# A helical minibinder against Mini-ribonuclease 3

The target, Mini-ribonuclease 3: MNESEKIDPRELSPLALAFVGDSVLELLVRQRLVEHHRLSAGKLNAEKVKYVSAKAQFREEQLLEPLFTEDELAVFKRGRNASKASVAKHASPEEYRASTGFECLLGWLYLNGQLERVHQLFEVLWQQFDPDQK

The starting binder, 67 residues: SLEDLTSKEIRKLAQKALALATKVEKAPVSKKEEKKKKRIAKRIYNGIFPLIKLYYKVKEREEKANQ

Predicted structure:
């Protein structure tokens, strides 16, 4: 099979990258939750939301942003700048745009085969982010 | 003190700490040493957060000084 027909991740729109990154983050959170907790499906979902909501992602991005390389920061900013204003009642436009940028970065890293980097950044999130902080 | 460092220098320290934590987690050790290895890595991870908070404090100070 010739792989020349796959779109280079560098040519994907920031929102297409965020489309992928949304699932990357959710998968990693879901995996860690089931690995560390015996919870009902309803309680697992409630805990997951504390990590993947736009408000949570804003805080996670701020935690991780100083650790981004310059190239990663540029990808994050492209996603944030491409994001539309949010109409969600539970997140500000700033929070929504930052979450889109964060998902864009994760999608970019994943599609470029930088899985070790995705896991490295996620580990900081898992060790240091407090999902219950008001 | 660490507050005498620039925000770029603090950022670099945080990045080095993350690299060190990763290296510790990947180090091959005996089963008897796995618990100790995880404890060491966790201590390094716990050090990253204060560096990130310091980064933002120093960065804000630098931005005000340039106004």
């Amino acid at each position: 099979m010739n792989e020349s027909e796959k779109i280079d991740p560098r040519e994907l729109s920031p929102l297409a990258l965020a489309f992928v990154g949304d699932s990357v983050l959710e998968l990693l959170v879901r995996q860690r939750l089931v690995e560390h907790h015996r919870l009902s499906a309803g309680k697992l979902n409630a805990e997951k939301v504390k990590y993947v909501s736009a408000k949570a992602q804003f805080r996670e991005e701020q935690l991780l942003e100083p650790l981004f390389t310059e190239d990663e920061l540029a990808v994050f900013k492209r996603g944030r700048n491409a994001s539309k204003a949010s109409v969600a009642k539970h997140a500000s436009p700033e929070e929504y745009r930052a979450s889109t940028g964060f998902e864009c970065l994760l999608g970019w890293l994943y599609l470029n085969g930088q899985l070790e980097r995705v896991h490295q950044l996620f580990e900081v999130l898992w060790q240091q982010f407090d999902p219950d902080q008001k | 003190s660490l507050e005498d460092l620039t925000s770029k220098e603090i950022r670099k320290l945080a990045q080095k700490a993350l690299a060190l934590a990763t290296k510790v987690e990947k180090a091959p050790v005996s089963k008897k040493e796995e618990k100790k290895k995880k404890r060491i890595a966790k201590r390094i991870y716990n050090g990253i957060f204060p560096l990130i908070k310091l980064y933002y404090k120093v960065k804000e100070r630098e931005e005000k000084a340039n106004q």

The site spans two mostly helical stretches of the target, Q62 to L73 and E116 to Q128. Nonpolar L63, P66, L67 and V124 lie among glutamates and glutamines. The binder meets them with helix 1, whose contacts run from R11 to K26, and helix 2, from K42 to Y56. All structures and binding effects here are computed rather than measured.

## Helix 2 and the nonpolar patch

Trial 1 changes A to L at position 19, E to R at 25 and F to P at 49; the binder is now predicted to bind less readily. On helix 1, L19 makes no lasting contact and R25 only grazes target E123. P49 keeps the phenylalanine's contact with target Q128 but loses L63. Proline may also distort helix 2, though its effect is not isolated.

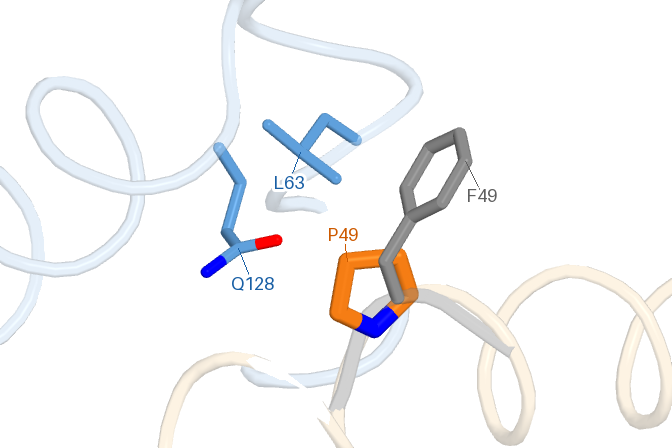
F to P at position 49 near target L63 and Q128, with the old side chain gray, the new orange and target residues blue. Only one of the repeated predictions is pictured each time, with dashes for its possible hydrogen bonds; some don't hold up in repeat predictions, and the text doesn't count them.

In trial 2, I to W at position 48, engagement with the target likely fades sharply. Isoleucine rests against target L67, whereas tryptophan meets V124. The binder shifts, and its R11 and Q15 lose hydrogen bonds to the target backbone, suggesting that the ring is too bulky here.

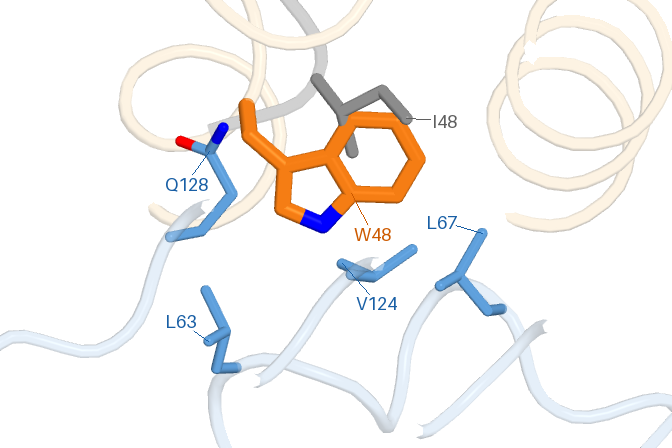
I to W at position 48, with target L63, L67, V124 and Q128.

## Helix 1 and its neighbours

The predicted effect of trial 3, Q to E at position 15 and Y to T at 55, is a large reduction in binding. Binder Q15 hydrogen-bonds to the backbone of target P66 and F68, and binder Y55 leans on that proline. The variant cannot be placed reliably, so any explanation is tentative: glutamate cannot donate hydrogen bonds as glutamine does, and threonine offers less surface than tyrosine.

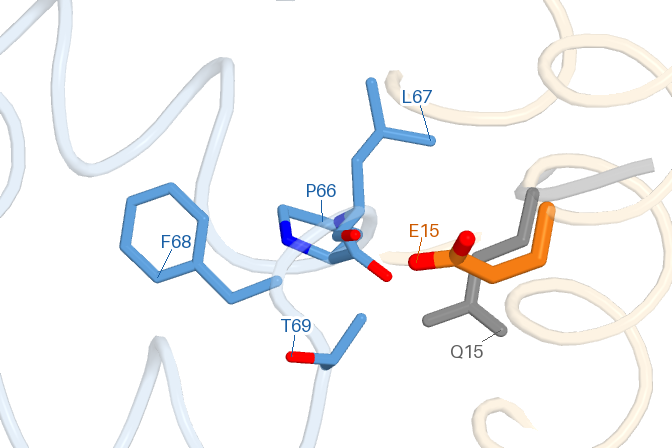
Q to E at position 15, with target P66, L67, F68 and T69.

Trial 4 changes E to K at position 25, and the binder is expected to bind about as before. A like-charge pairing with target E123 becomes a salt bridge, but the lysine also approaches positively charged target R32. Attraction and repulsion may cancel.

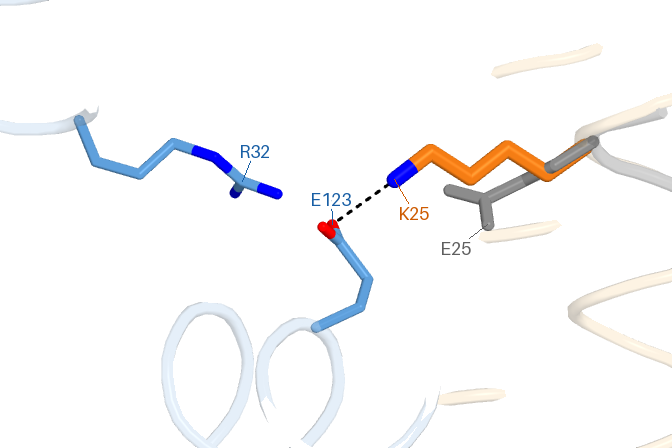
E to K at position 25, with target R32 and E123.

With trial 5, L to W at position 18 and Y to R at 56, engagement likely falls steeply. Binder L18 nestles among target L67, Q120 and V124, while binder Y56 touches target Q62 and P66. No dependable arrangement emerges for the variant. Crowding by tryptophan is plausible, but the arginine may contribute.

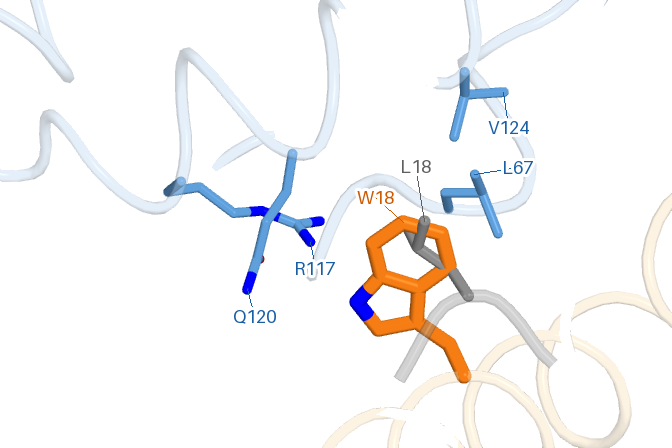
L to W at position 18, with target L67, R117, Q120 and V124.

Trial 6 combines T to V at position 22, K to I at 36 and K to R at 42, and its modelled effect on binding is roughly neutral. Valine replaces a hydrogen bond to target Q120 with packing, as binder L18 loses touch with that glutamine. Position 36 stays off the interface, and R42 preserves the hydrogen bond to target Q127. The starting sequence remains the working design.

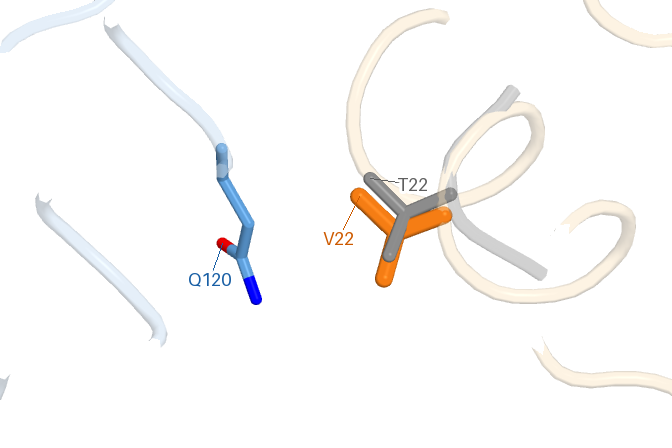
T to V at position 22, with target Q120.

## Helix 2 between target L63 and Q128

Trial 7 changes Y to F at position 45; the binder is now predicted to bind more readily. Either ring lies against target E123, V124 and Q127, so this packing needs no hydroxyl. A backbone hydrogen bond to target Q128 disappears, as does the close approach of binder E25 to target E123. Less repulsion may help, though the contacts leave the cause uncertain. F45 enters the working design.

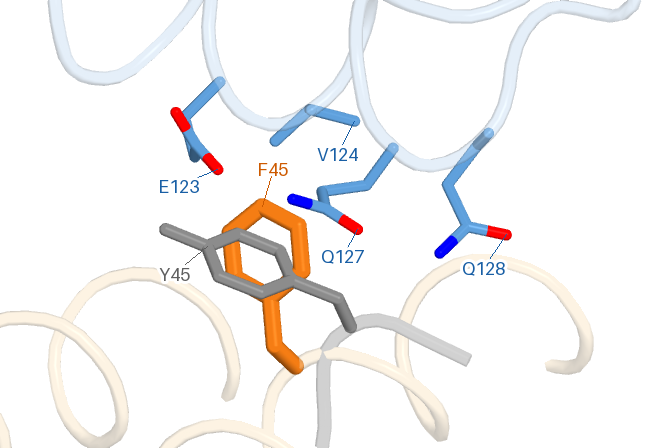
Y to F at position 45, with target E123, V124, Q127 and Q128.

In trial 8, I to T at position 52, engagement likely weakens. The smaller, more polar threonine retains target P66 and L67 but no longer reaches L63, and binder R11 loses its hydrogen bond to the target's P66 backbone. Packing seems to be surrendered without a new bond in return.

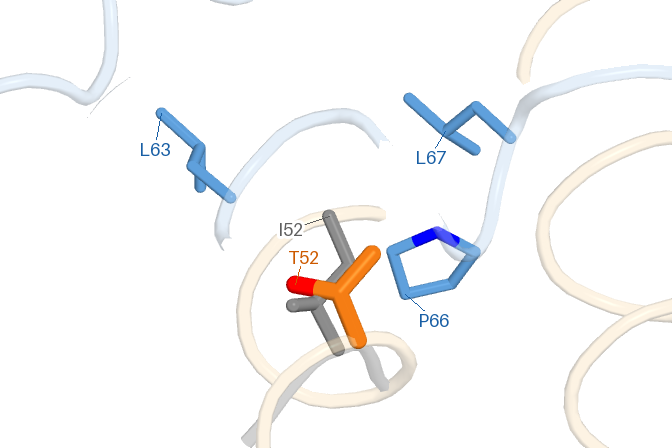
I to T at position 52, with target L63, P66 and L67.

Judged against the working design, trial 9, F to E at position 49 and I to S at 52, reduces computed binding. E49 keeps target L63 but loses Q128. S52 gives up target L67 and hydrogen-bonds to the backbone of Q62 and L63. Even with hydrogen bonds gained elsewhere to target Q128, the lost packing apparently goes uncompensated.

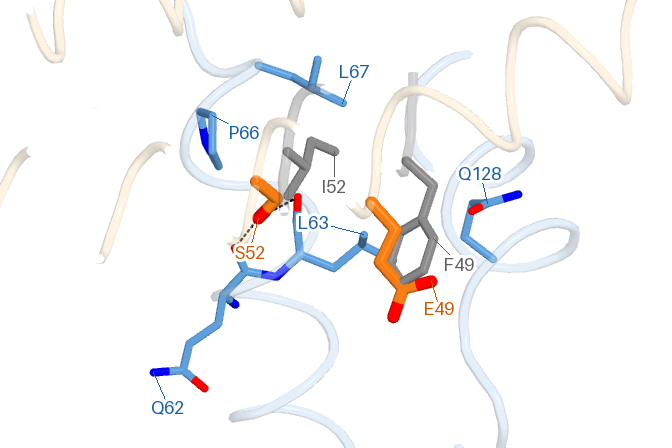
I to S at position 52 and F to E at 49, with target Q62, L63, P66, L67 and Q128.

Trial 10 changes F to Y at position 45 and P to I at 50, and the binder is expected to bind more readily. The ring at 45 keeps its partners, position 50 makes no lasting contact before or after, and binder F49 gains target Q127. This variant differs from the start only at 50, which points to I50, perhaps because removing proline steadies helix 2. Both changes are carried forward.

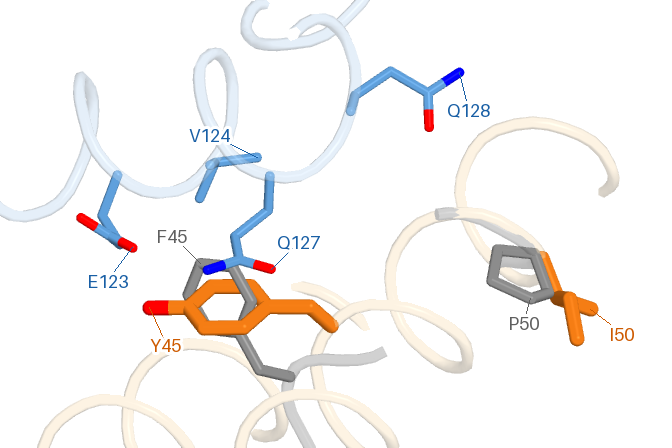
F to Y at position 45 and P to I at 50, with target E123, V124, Q127 and Q128.

## Helix 2 out to target Q62

In trial 11, F to E at position 49 and Y to H at 56, engagement likely fades. Phenylalanine spans target L63, Q127 and Q128, whereas glutamate touches only Q128. Histidine keeps the tyrosine's hydrogen bond to the backbone of target Q62 but loses P66. Reduced packing is the probable cost.

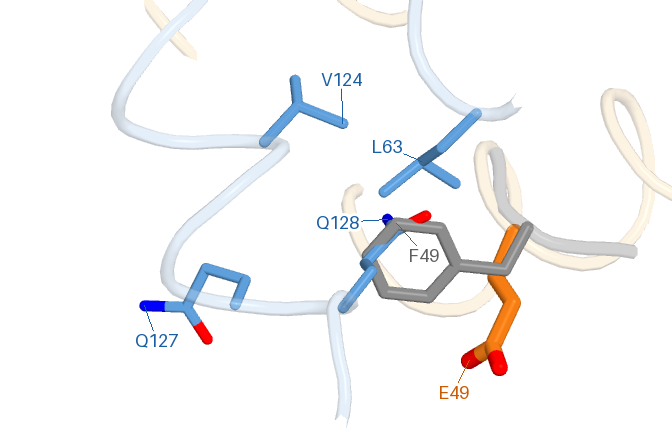
F to E at position 49, with target L63, V124, Q127 and Q128.

Trial 12 joins K to R at position 42 with F to E at 49 and Y to H at 56, and the predicted effect is a large reduction in binding. The previous trial's packing losses recur. Lysine brushes target Q127 and Q133, while arginine finds no stable partner. Arginine appears to deepen the loss in this setting, although so small a contact difference hardly explains why.

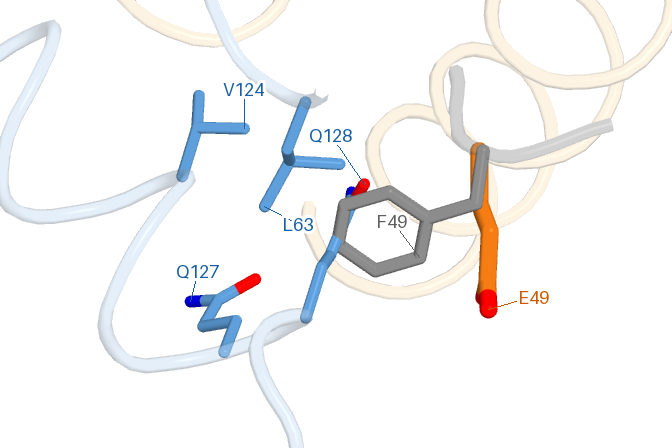
F to E at position 49, shown beside target L63, V124, Q127 and Q128.

Trial 13 changes F to E at position 49, I to S at 52 and Y to H at 56; the binder is now predicted to bind more readily. E49 lacks the ring's contact with target Q127 but touches L63 and hydrogen-bonds to Q128. S52 trades target L67 for P66 and bonds to the backbone of Q62 and L63. H56 leaves target P66 to lie against Q62 and E65, and binder K42 gains hydrogen bonds to target Q127 and Q128.

Only S52 separates this variant from trial 11, yet S52 with E49 fares poorly in trial 9, alongside F45, P50 and Y56. The changes therefore seem interdependent, with the small serine perhaps letting its neighbours settle closer. All three join the working design.

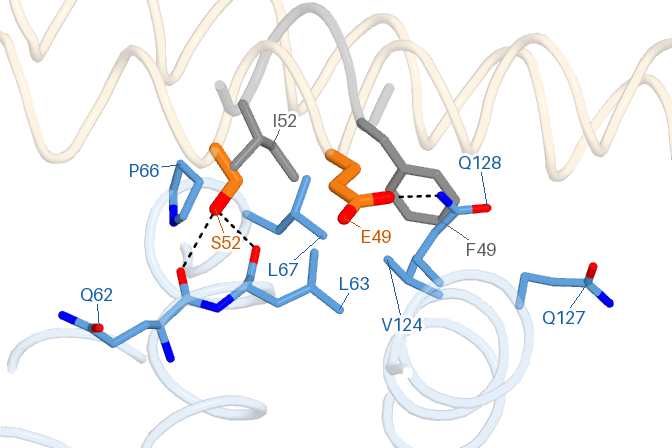
I to S at position 52 and F to E at 49, with target Q62, L63, P66, L67, V124, Q127 and Q128.

## The target's flanking glutamines

With trial 14, Y to E at position 45, N to H at 46 and E to N at 49, engagement likely diminishes. E45 replaces ring packing against target E123 with a nearby like charge. H46 preserves a hydrogen bond to target Q128, but binder positions 49 and 42 lose theirs. Repulsion and lost bonds may both count.

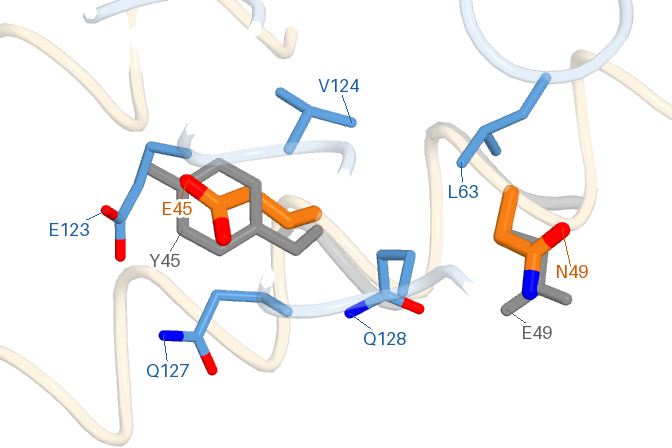
Y to E at position 45 and E to N at 49, with target L63, E123, V124, Q127 and Q128.

The computed effect on binding of trial 15, A to Q at position 19, T to V at 22 and E to F at 49, is about neutral. Position 19 stays clear of the target, and V22 again swaps a hydrogen bond for packing at target Q120. F49 touches target Q128 without the glutamate's hydrogen bond or L63 contact, suggesting that E49 is not essential. The working design is unchanged.

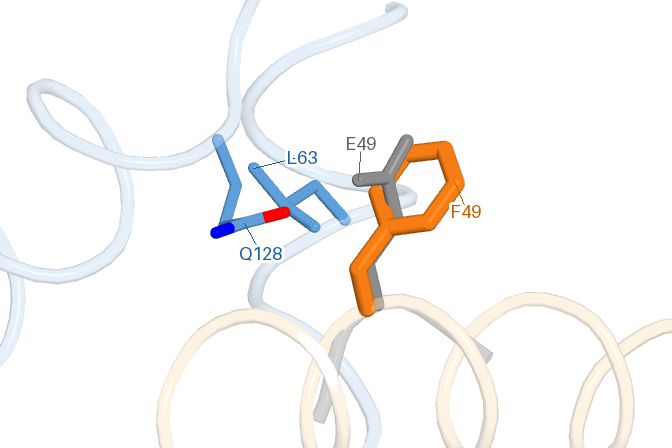
E to F at position 49, with target L63 and Q128.

Trial 16 changes K to R at position 42, S to I at 52 and H to Y at 56, and the binder is expected to bind less readily. I52 regains target L67 but forfeits the serine's bonds to the target backbone, while Y56 exchanges target E65 for P66. R42 bonds to target Q127, and neither it nor E49 bonds to Q128. This fits the idea of a cooperative polar network, without singling out one change.

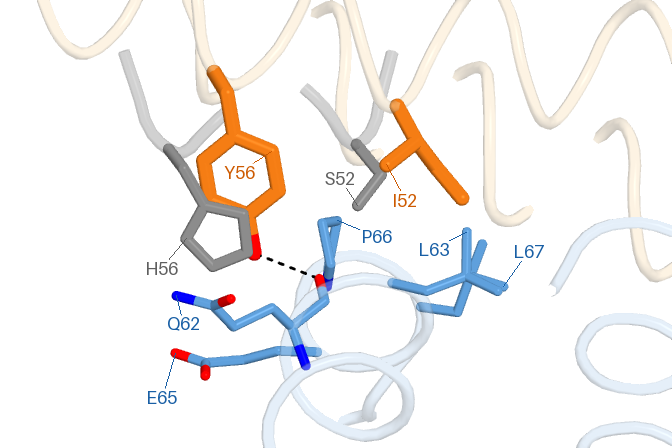
S to I at position 52 and H to Y at 56, with target Q62, L63, E65, P66 and L67.

## The whole interface

The best design comes from trial 13 and carries E49, I50, S52 and H56. It is predicted to bind far better than the start, with a confidently modelled interface in which binder Y55 and K59 also engage target E65.

Its sequence: SLEDLTSKEIRKLAQKALALATKVEKAPVSKKEEKKKKRIAKRIYNGIEILSKLYHKVKEREEKANQ

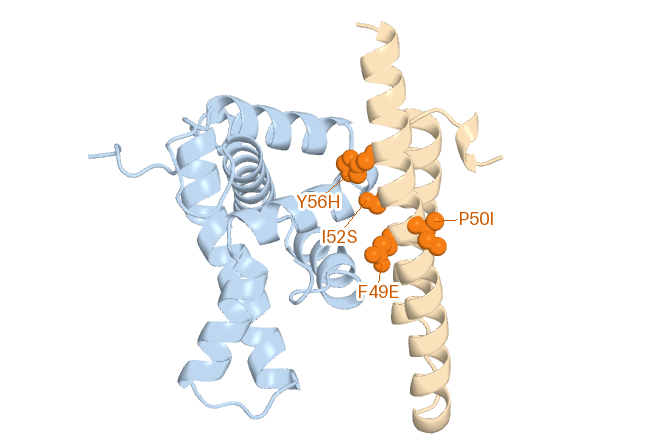
The final complex, with the target pale blue, the binder pale orange and side chains that differ from the start as orange spheres.

The predictions favor keeping medium-sized aliphatic side chains at binder positions 18 and 48 against target L67, and the hydrogen-bond donors R11 and Q15 facing the target backbone around F68. On helix 2 they favor an aromatic ring at 45, isoleucine over proline at 50, and the combination of lysine at 42, a small serine at 52 and histidine at 56. In that setting, position 49 appears to accept glutamate or phenylalanine.

They disfavor tryptophan at 48, threonine at 52 and the partial versions of the polar set at 49, 52 and 56 that were tried, while reversing the charge at 25 offers no clear gain. Tryptophan at 18, glutamate at 15 or 45 and proline at 49 also look unwelcome, though each appears only alongside other changes.